Interviewer: The starting design is a 66-residue minibinder against an AHH domain-containing protein from Pseudomonadales.

Target sequence: MIDPLGLCSSKLNNALGGTTGDHLQAHHVIPEQIWKNHTSFFSAIGLGGDMDKKENGVLMPESEAKAKQMGRMFYHCGSHTKYSEGVDFEVSRISTAYSAGTITDSVARDKIAALQNRNRVLLQAPGVPGITPKRLG

Starting binder: QDIDEEIDRIVRRIKAIVAMAANGRISKSTIKKFLDFLQSPEFAKYRKFFPEEYIEYIIEYLKKLL

Predicted starting complex, target first:
């Protein structure tokens, strides 16, 4: 863990307008570890300070109970290795295209924004009565 | 063909199907057709671009409505 004090989560929470005790957890759409594994790429395309900006965030219910209350399909509590591996694959594909000269920095920025937006849509999916909300894994 | 555009289009389909199902405004025939798509070779080439648990959950959810 490279942020043992949780300072990145606090910055993101503030950017999303979260409040202490609201039972919501600020979630990095592109997880911190994935962002940091790609630091040179994000810097090269002009996003080298943007990990904790609202464009990379979503407020997630922190428990099954809160997800039910909010009508959400997913909640975030603990590690999410499978989610992170999927995001890493998507970022790596864009990074490879940029490094190969197949896309410009402007196009790479657009593709990162699209990646963030579509994952936010999936993470905010509504729940269905009678189906238990799922912990993001 | 831009693969990111195809991924975004699939995300919009998932969102629409889930919303209609949540409102009870979707036929079982439509659910079955979409489940067939999610399990098809056509979708398989895009599956890596989606978190596995999202696809698994959506399949489980839609199956419970049949």
């Amino acid at each position: 863990m490279i942020d043992p004090l949780g300072l990145c989560s606090s910055k993101l929470n503030n950017a999303l307008g979260g409040t202490t005790g609201d039972h919501l957890q600020a979630h990095h759409v592109i997880p911190e570890q994935i962002w940091k594994n790609h630091t040179s790429f994000f810097s090269a395309i002009g996003l080298g300070g943007d990990m904790d900006k609202k464009e990379n965030g979503v407020l997630m219910p922190e428990s099954e109970a809160k997800a039910k209350q909010m009508g959400r399909m997913f909640y975030h509590c603990g590690s999410h290795t499978k989610y992170s591996e999927g995001v890493d694959f998507e970022v790596s594909r864009i990074s490879t295209a940029y490094s190969a000269g197949t896309i410009t920095d402007s196009v790479a920025r657009d593709k990162i924004a699209a990646l963030q937006n579509r994952n936010r849509v999936l993470l905010q999916a509504p729940g269905v009565p009678g189906i238990t909300p799922k912990r993001l894994g | 063909q831009d693969i990111d555009e195809e991924i975004d289009r699939i995300v919009r389909r998932i969102k629409a199907i889930v919303a209609m199902a949540a409102n009870g405004r979707i036929s079982k025939s439509t659910i079955k057709k979409f489940l067939d798509f999610l399990q098809s070779p056509e979708f398989a080439k895009y599956r890596k671009f989606f978190p596995e648990e999202y696809i698994e959950y959506i399949i489980e959810y839609l199956k419970k409505l049949l």

How does it sit?

Designer: Binder helix 1 pairs aspartates with the target's Arg93, Lys111 and Arg118. Helix 3 rests around target Phe89, and helix 4 covers target Met73, Phe74, Leu122 and the loop around Ile131. Every structure and binding change here is a computational prediction, unconfirmed by measurement.

Interviewer: The first mutant changes the binder's aspartate 4 to tyrosine, isoleucine 7 to valine and lysine 48 to arginine. Asp4 forms salt bridges with target Arg93, Lys111 and Arg118, Ile7 touches that same Arg118, and Lys48 meets target Phe89. Is it likely to gain or lose affinity?

Designer: A large loss is predicted, and no reliable pose emerges. Removing an acid from a positive patch is a plausible cause, though the mutations aren't separated here.

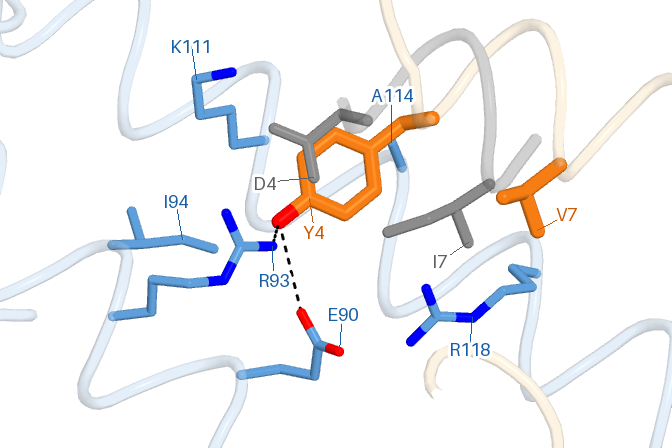
Aspartate 4 to tyrosine and isoleucine 7 to valine near target Arg93, Lys111 and Arg118, with old side chains gray, new ones orange and target residues blue. Each close-up shows one of several predicted models, with close polar atoms joined by dashes; the text counts only contacts that most of the models share.

Interviewer: Binder Tyr57 touches target Met73, Ile131 and Lys134 and hydrogen-bonds to the backbone of target Thr132. Is tyrosine 57 to tryptophan worth it?

Designer: Probably not; binding is predicted to fall. On the target, tryptophan keeps Met73 and Lys134 and reaches Ala125, but loses Ile131 and the hydrogen bond. The larger ring may fit this loop poorly.

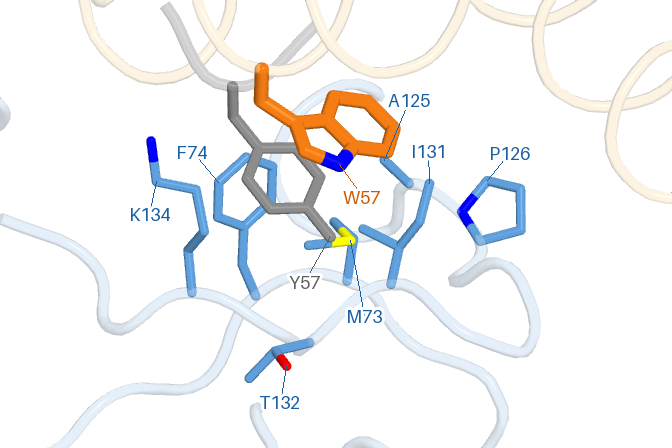
Tyrosine 57 to tryptophan, with target Met73, Ala125, Ile131, Thr132 and Lys134.

Interviewer: Does lysine 48 to arginine alone, against target Phe89, push affinity up or down?

Designer: Up, by prediction, making this the current lead. Arg48 still lies against Phe89, and binder Tyr54 picks up target Ala125. Arginine's flat guanidinium group may suit an aromatic face better than lysine's amine.

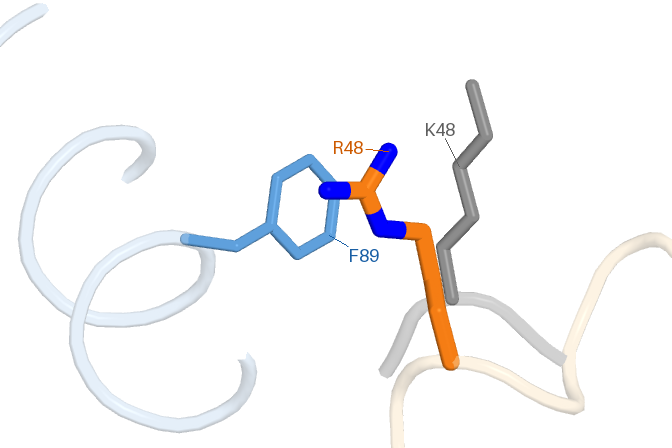
Lysine 48 to arginine beside target Phe89.

Interviewer: Assess lysine 15 to phenylalanine, leucine 35 to alanine and tyrosine 54 to phenylalanine. Lys15 grazes target Val121, Leu35 has no lasting target contact, and Tyr54 meets target Met73, Phe74, Leu122 and Ala125.

Designer: A gain is expected, and all three enter the current lead. Phe15 covers target Val121, Leu122 and Ala125, Phe54 keeps its partners except Ala125, and Ala35 stays off the interface. Binder Phe50 also reaches target Leu122. Better burial of this hydrophobic patch is a likely reason, but no single mutation can take the credit.

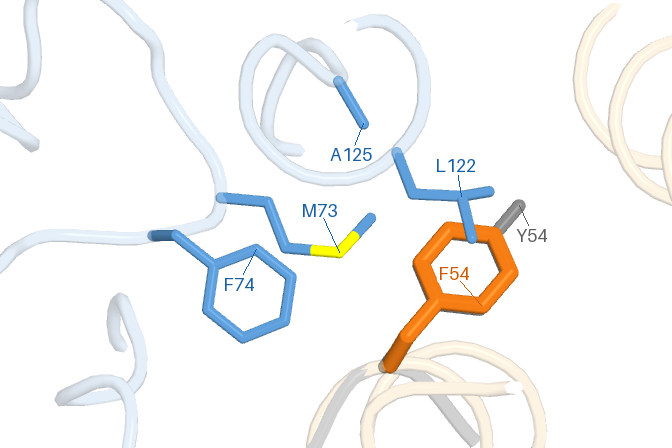
Tyrosine 54 to phenylalanine among target Met73, Phe74, Leu122 and Ala125.

Interviewer: I'm thinking about glutamate 53 to leucine, phenylalanine 54 to valine and tyrosine 61 to alanine. Glu53 touches target Phe74 and Lys134 and hydrogen-bonds to target Gly137's backbone. Phe54 covers target Met73, Phe74 and Leu122, and Tyr61 meets target Val128 and Ile131. Worth it?

Designer: Probably not; predicted binding drops, and the pose shifts. Leu53 touches target Lys82 and Gly137 without the hydrogen bond, Val54 keeps only Phe74, and Ala61 only Ile131. The smaller side chains probably leave helix 4 underpacked.

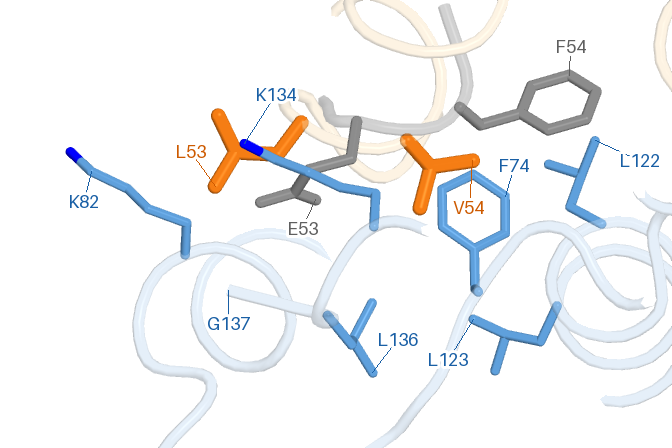
Glutamate 53 to leucine and phenylalanine 54 to valine, with target Phe74, Lys82, Leu122 and Gly137.

Interviewer: Binder Phe50 sits in a loop, against target Leu122. Which way does phenylalanine 50 to aspartate move affinity?

Designer: Far down, in the prediction, with no dependable placement of the binder. Burying a carboxylate against leucine would mean stripping away its water, which probably costs too much.

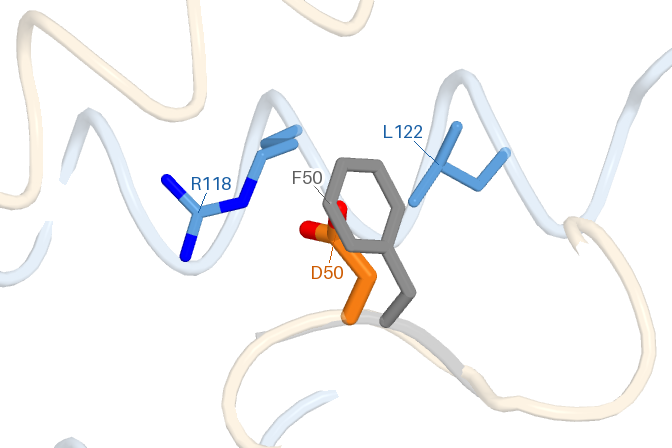
Phenylalanine 50 to aspartate, laid onto the earlier design's pose, near target Arg118 and Leu122.

Interviewer: Binder Val18 only brushes target Val128. Is valine 18 to isoleucine likely to gain or lose?

Designer: Likely neither; predicted affinity holds, and valine stays. Isoleucine also just brushes Val128, so its extra carbon seems to bury little.

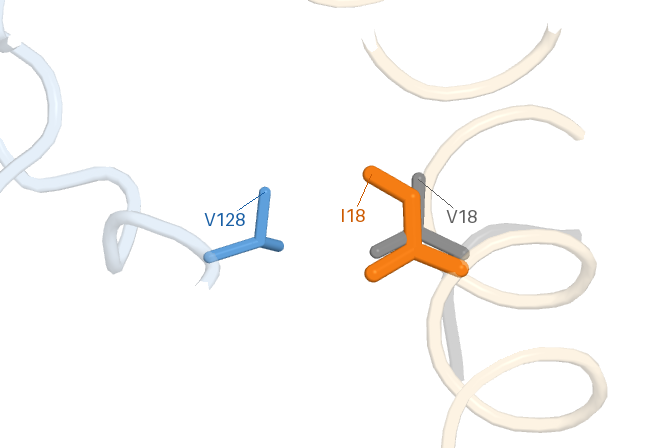
Valine 18 to isoleucine near target Val128.

Interviewer: Consider phenylalanine 15 to leucine, phenylalanine 49 to tyrosine and phenylalanine 54 to tyrosine. On the target, the first ring covers Val121, Leu122 and Ala125, the second Phe89, Glu90 and Arg93, and the third Met73, Phe74 and Leu122. Worthwhile?

Designer: No, binding is predicted to fall sharply. Leu15 keeps only Val121, Tyr49 loses Arg93, and Tyr54 retains the same partners. Thinner packing and the cost of burying hydroxyls may both contribute.

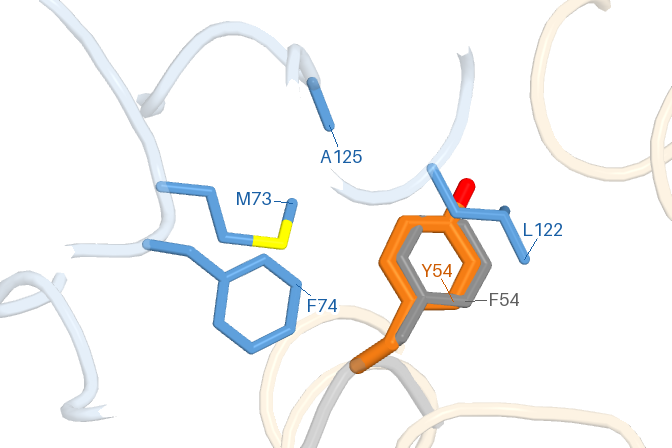
Phenylalanine 54 to tyrosine among target Met73, Phe74, Leu122 and Ala125.

Interviewer: Binder Tyr57 now touches target Met73, Val128, Ile131 and Lys134, hydrogen-bonding to Val128's backbone. I'd welcome your opinion on tyrosine 57 to leucine: up or down?

Designer: Neither, the prediction suggests, so tyrosine stays. Leucine keeps Met73 and Ile131, while other contacts come and go nearby. The ring and its hydrogen bond seem dispensable, so tryptophan's trouble may be its bulk or the loss of Ile131.

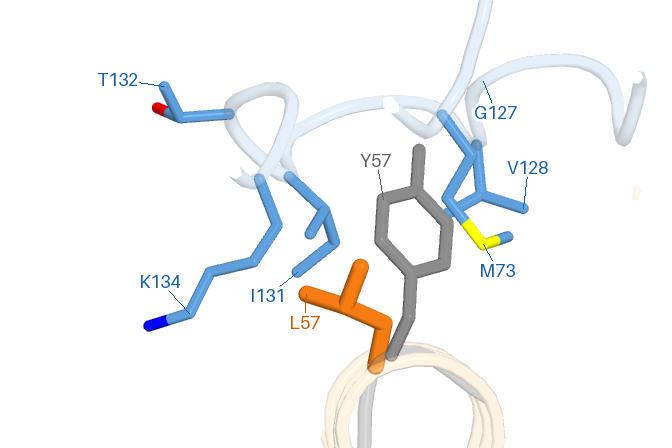
Tyrosine 57 to leucine, with target Met73, Val128, Ile131 and Lys134.

Interviewer: Assess aspartate 8 to asparagine. In the current lead, Asp8 hardly reaches target Arg118.

Designer: Affinity is expected to hold, and Asp8 stays. Asparagine makes the same glancing contact, suggesting this charge contributes little.

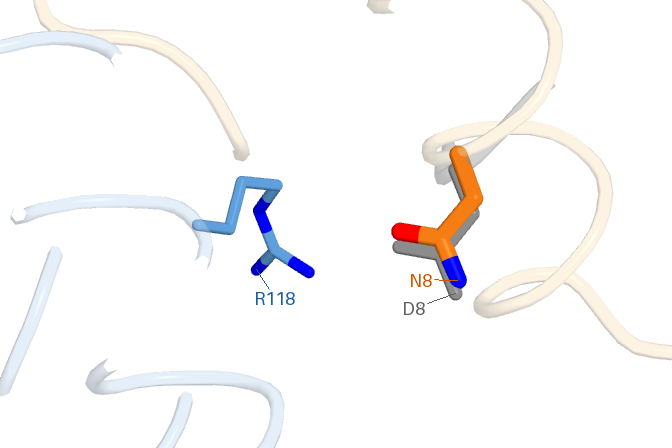
Aspartate 8 to asparagine beside target Arg118.

Interviewer: What about phenylalanine 15 to glutamine, serine 29 to alanine and tyrosine 61 to phenylalanine? Phe15 covers target Val121, Leu122 and Ala125, Ser29 has no stable target partner, and Tyr61 meets target Val128 and Ile131. Worth making?

Designer: Probably not; weaker binding is predicted. Gln15 merely skims Val121, Phe61 loses Ile131, and Ala29 remains uninvolved. As with leucine at position 15, reduced hydrophobic coverage is plausible, although neither mutant isolates that position.

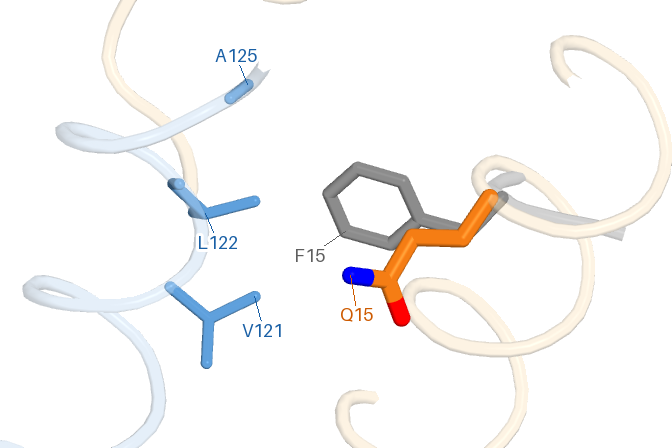
Phenylalanine 15 to glutamine, with target Val121, Leu122 and Ala125.

Interviewer: Take arginine 48 to lysine, phenylalanine 50 to histidine and proline 51 to glycine. The old residues rest on target Phe89, Leu122 and Tyr83, respectively. Up or down?

Designer: Down, as modelled. Lys48 keeps Phe89, but His50 scarcely reaches Leu122 and Gly51 lets go of Tyr83. This undoes the favorable arginine, and a more polar, flexible loop may add to the cost.

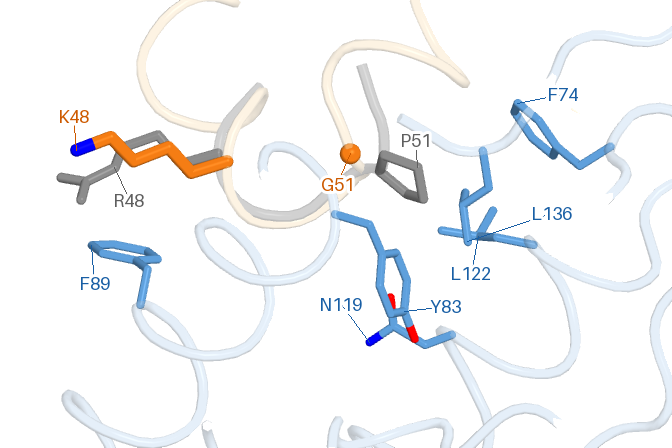
Arginine 48 to lysine and proline 51 to glycine, with target Tyr83, Phe89 and Leu122.

Interviewer: Assess arginine 48 to glutamine, phenylalanine 49 to serine and glutamate 60 to aspartate. Arg48 meets target Phe89, Phe49 covers target Phe89, Glu90 and Arg93, and Glu60 touches target Ile131 and pairs with target Lys134.

Designer: It is predicted to lose a great deal of affinity. Gln48 still meets Phe89, Ser49 trades the ring's packing for a hydrogen bond to Glu90, and the shorter Asp60 hardly reaches either partner. Binder Asp4 also comes near the like-charged target Glu90. The hydrogen bond probably cannot repay those losses.

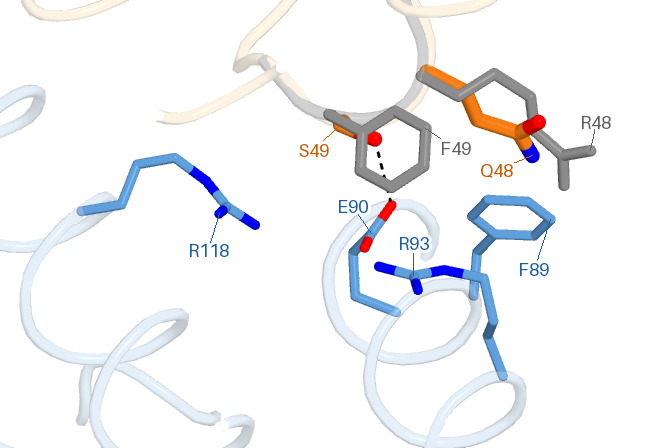
Phenylalanine 49 to serine and arginine 48 to glutamine, with target Phe89, Glu90 and Arg93.

Interviewer: I'm thinking about isoleucine 7 to valine, alanine 16 to arginine and alanine 22 to lysine. Ile7 leans on target Arg118, and neither alanine consistently touches the target. Worth it?

Designer: Probably, yes. A gain is predicted, and this becomes the current lead. Val7 keeps Arg118, Arg16 finds no regular partner, and Lys22 reaches target Val128, perhaps through its hydrocarbon stem. That contact may help, but each mutation's share is unknown.

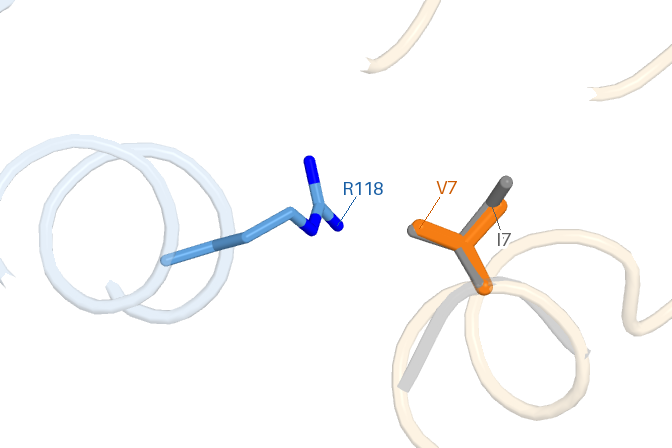
Isoleucine 7 to valine beside target Arg118.

Interviewer: Do glutamine 1 to aspartate, arginine 25 to lysine and alanine 44 to aspartate push affinity up or down? All three positions lie off the interface.

Designer: Neither direction is predicted, so none is kept. The replacements stay off it too. Binder Lys64 loses a hydrogen bond to target Gly130's backbone, apparently at little cost.

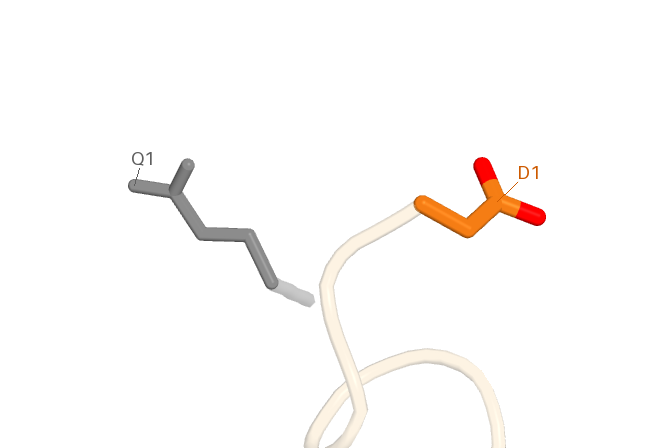
Glutamine 1 to aspartate, with the old binder laid onto the new pose and no target residue close enough to draw.

Interviewer: Assess glutamate 5 to arginine, phenylalanine 34 to methionine and lysine 63 to glutamine. None of the originals keeps contact with the target.

Designer: Computed affinity holds, and the current lead stands. The new side chains don't engage the target either, which probably explains it.

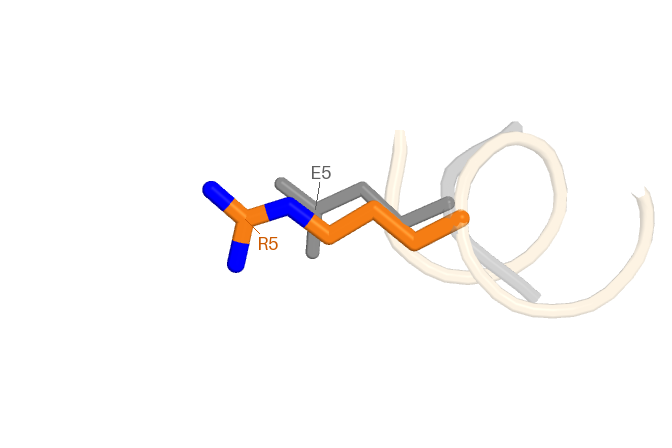
Glutamate 5 to arginine, with no target residue near enough to show.

Interviewer: Consider arginine 48 to glutamate, phenylalanine 49 to lysine and glutamate 52 to aspartate. Arg48 rests on target Phe89, Phe49 on target Phe89, Glu90 and Arg93, and Glu52 pairs with target Lys82. Worthwhile?

Designer: No, a steep fall in binding is predicted. Asp52 keeps its salt bridge, but Glu48 only grazes Phe89. Lys49 pairs with Glu90, yet leaves Phe89 and sits near the target's positive Arg93 and Arg118. Repulsion and lost packing probably outweigh the new pair.

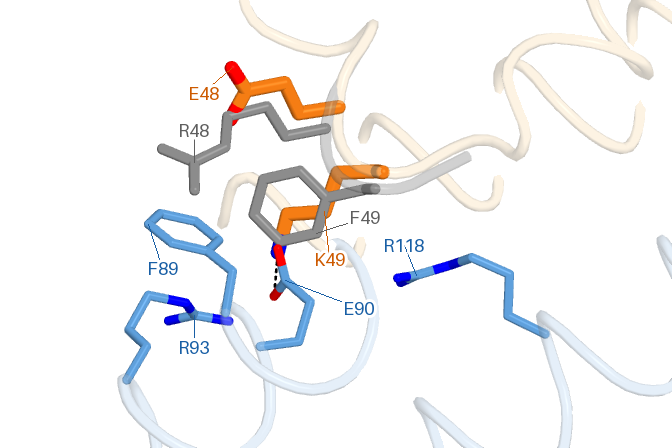
Phenylalanine 49 to lysine and arginine 48 to glutamate, with target Phe89, Glu90, Arg93 and Arg118.

Interviewer: What is your opinion of aspartate 4 to tryptophan, phenylalanine 50 to glutamine and tyrosine 61 to phenylalanine? Asp4 bridges target Arg93 and Lys111, Phe50 touches target Leu122, and Tyr61 meets target Val128 and Ile131.

Designer: Predicted affinity goes far down, with no trustworthy pose from which to read contacts. Losing Asp4's charge and Phe50's hydrophobic ring would fit the earlier mutants, but that remains an inference.

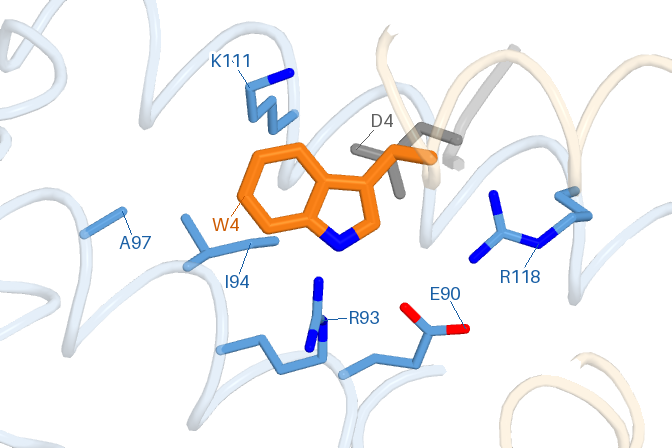
Aspartate 4 to tryptophan near target Glu90, Arg93, Lys111 and Arg118.

Interviewer: Which design comes out best overall?

Designer: The current lead, which is predicted to bind far better than the start, with a confidently modelled interface. It carries lysine 48 to arginine; then lysine 15 to phenylalanine, leucine 35 to alanine and tyrosine 54 to phenylalanine; then isoleucine 7 to valine, alanine 16 to arginine and alanine 22 to lysine.

Final binder: QDIDEEVDRIVRRIFRIVAMAKNGRISKSTIKKFADFLQSPEFAKYRRFFPEEFIEYIIEYLKKLL

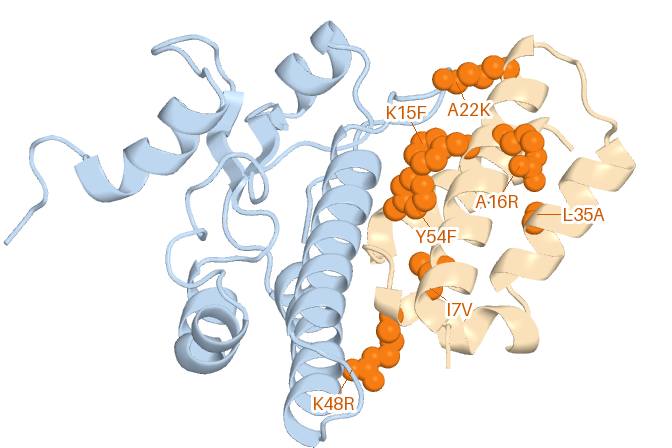
The whole final complex, with the target pale blue, the binder pale orange and side chains that differ from the start as orange spheres.

Interviewer: So what does this target want from a binder?

Designer: The predictions favor a hydrophobic center, with binder Phe15, Phe50 and Phe54 around target Leu122, and binder Arg48 and Phe49 against target Phe89. Single mutations support Arg48 and Phe50, while the evidence for the others comes from combined changes.

Around that center, they favor binder acids facing the target's positive residues: Asp4 with Arg93 and Lys111, Glu52 with Lys82, and Glu60 with Lys134. The charge on binder Asp8 seems optional. Along the target's Val128 and Ile131 loop, they favor side chains long enough to pack, such as binder Lys22, Tyr61 and either tyrosine or leucine at 57.

They argue against tryptophan at binder position 57 and aspartate at 50. With less certainty about individual causes, they also disfavor aromatics at 4, polar or charged residues at 49 and 50, and smaller side chains at 15 and 54.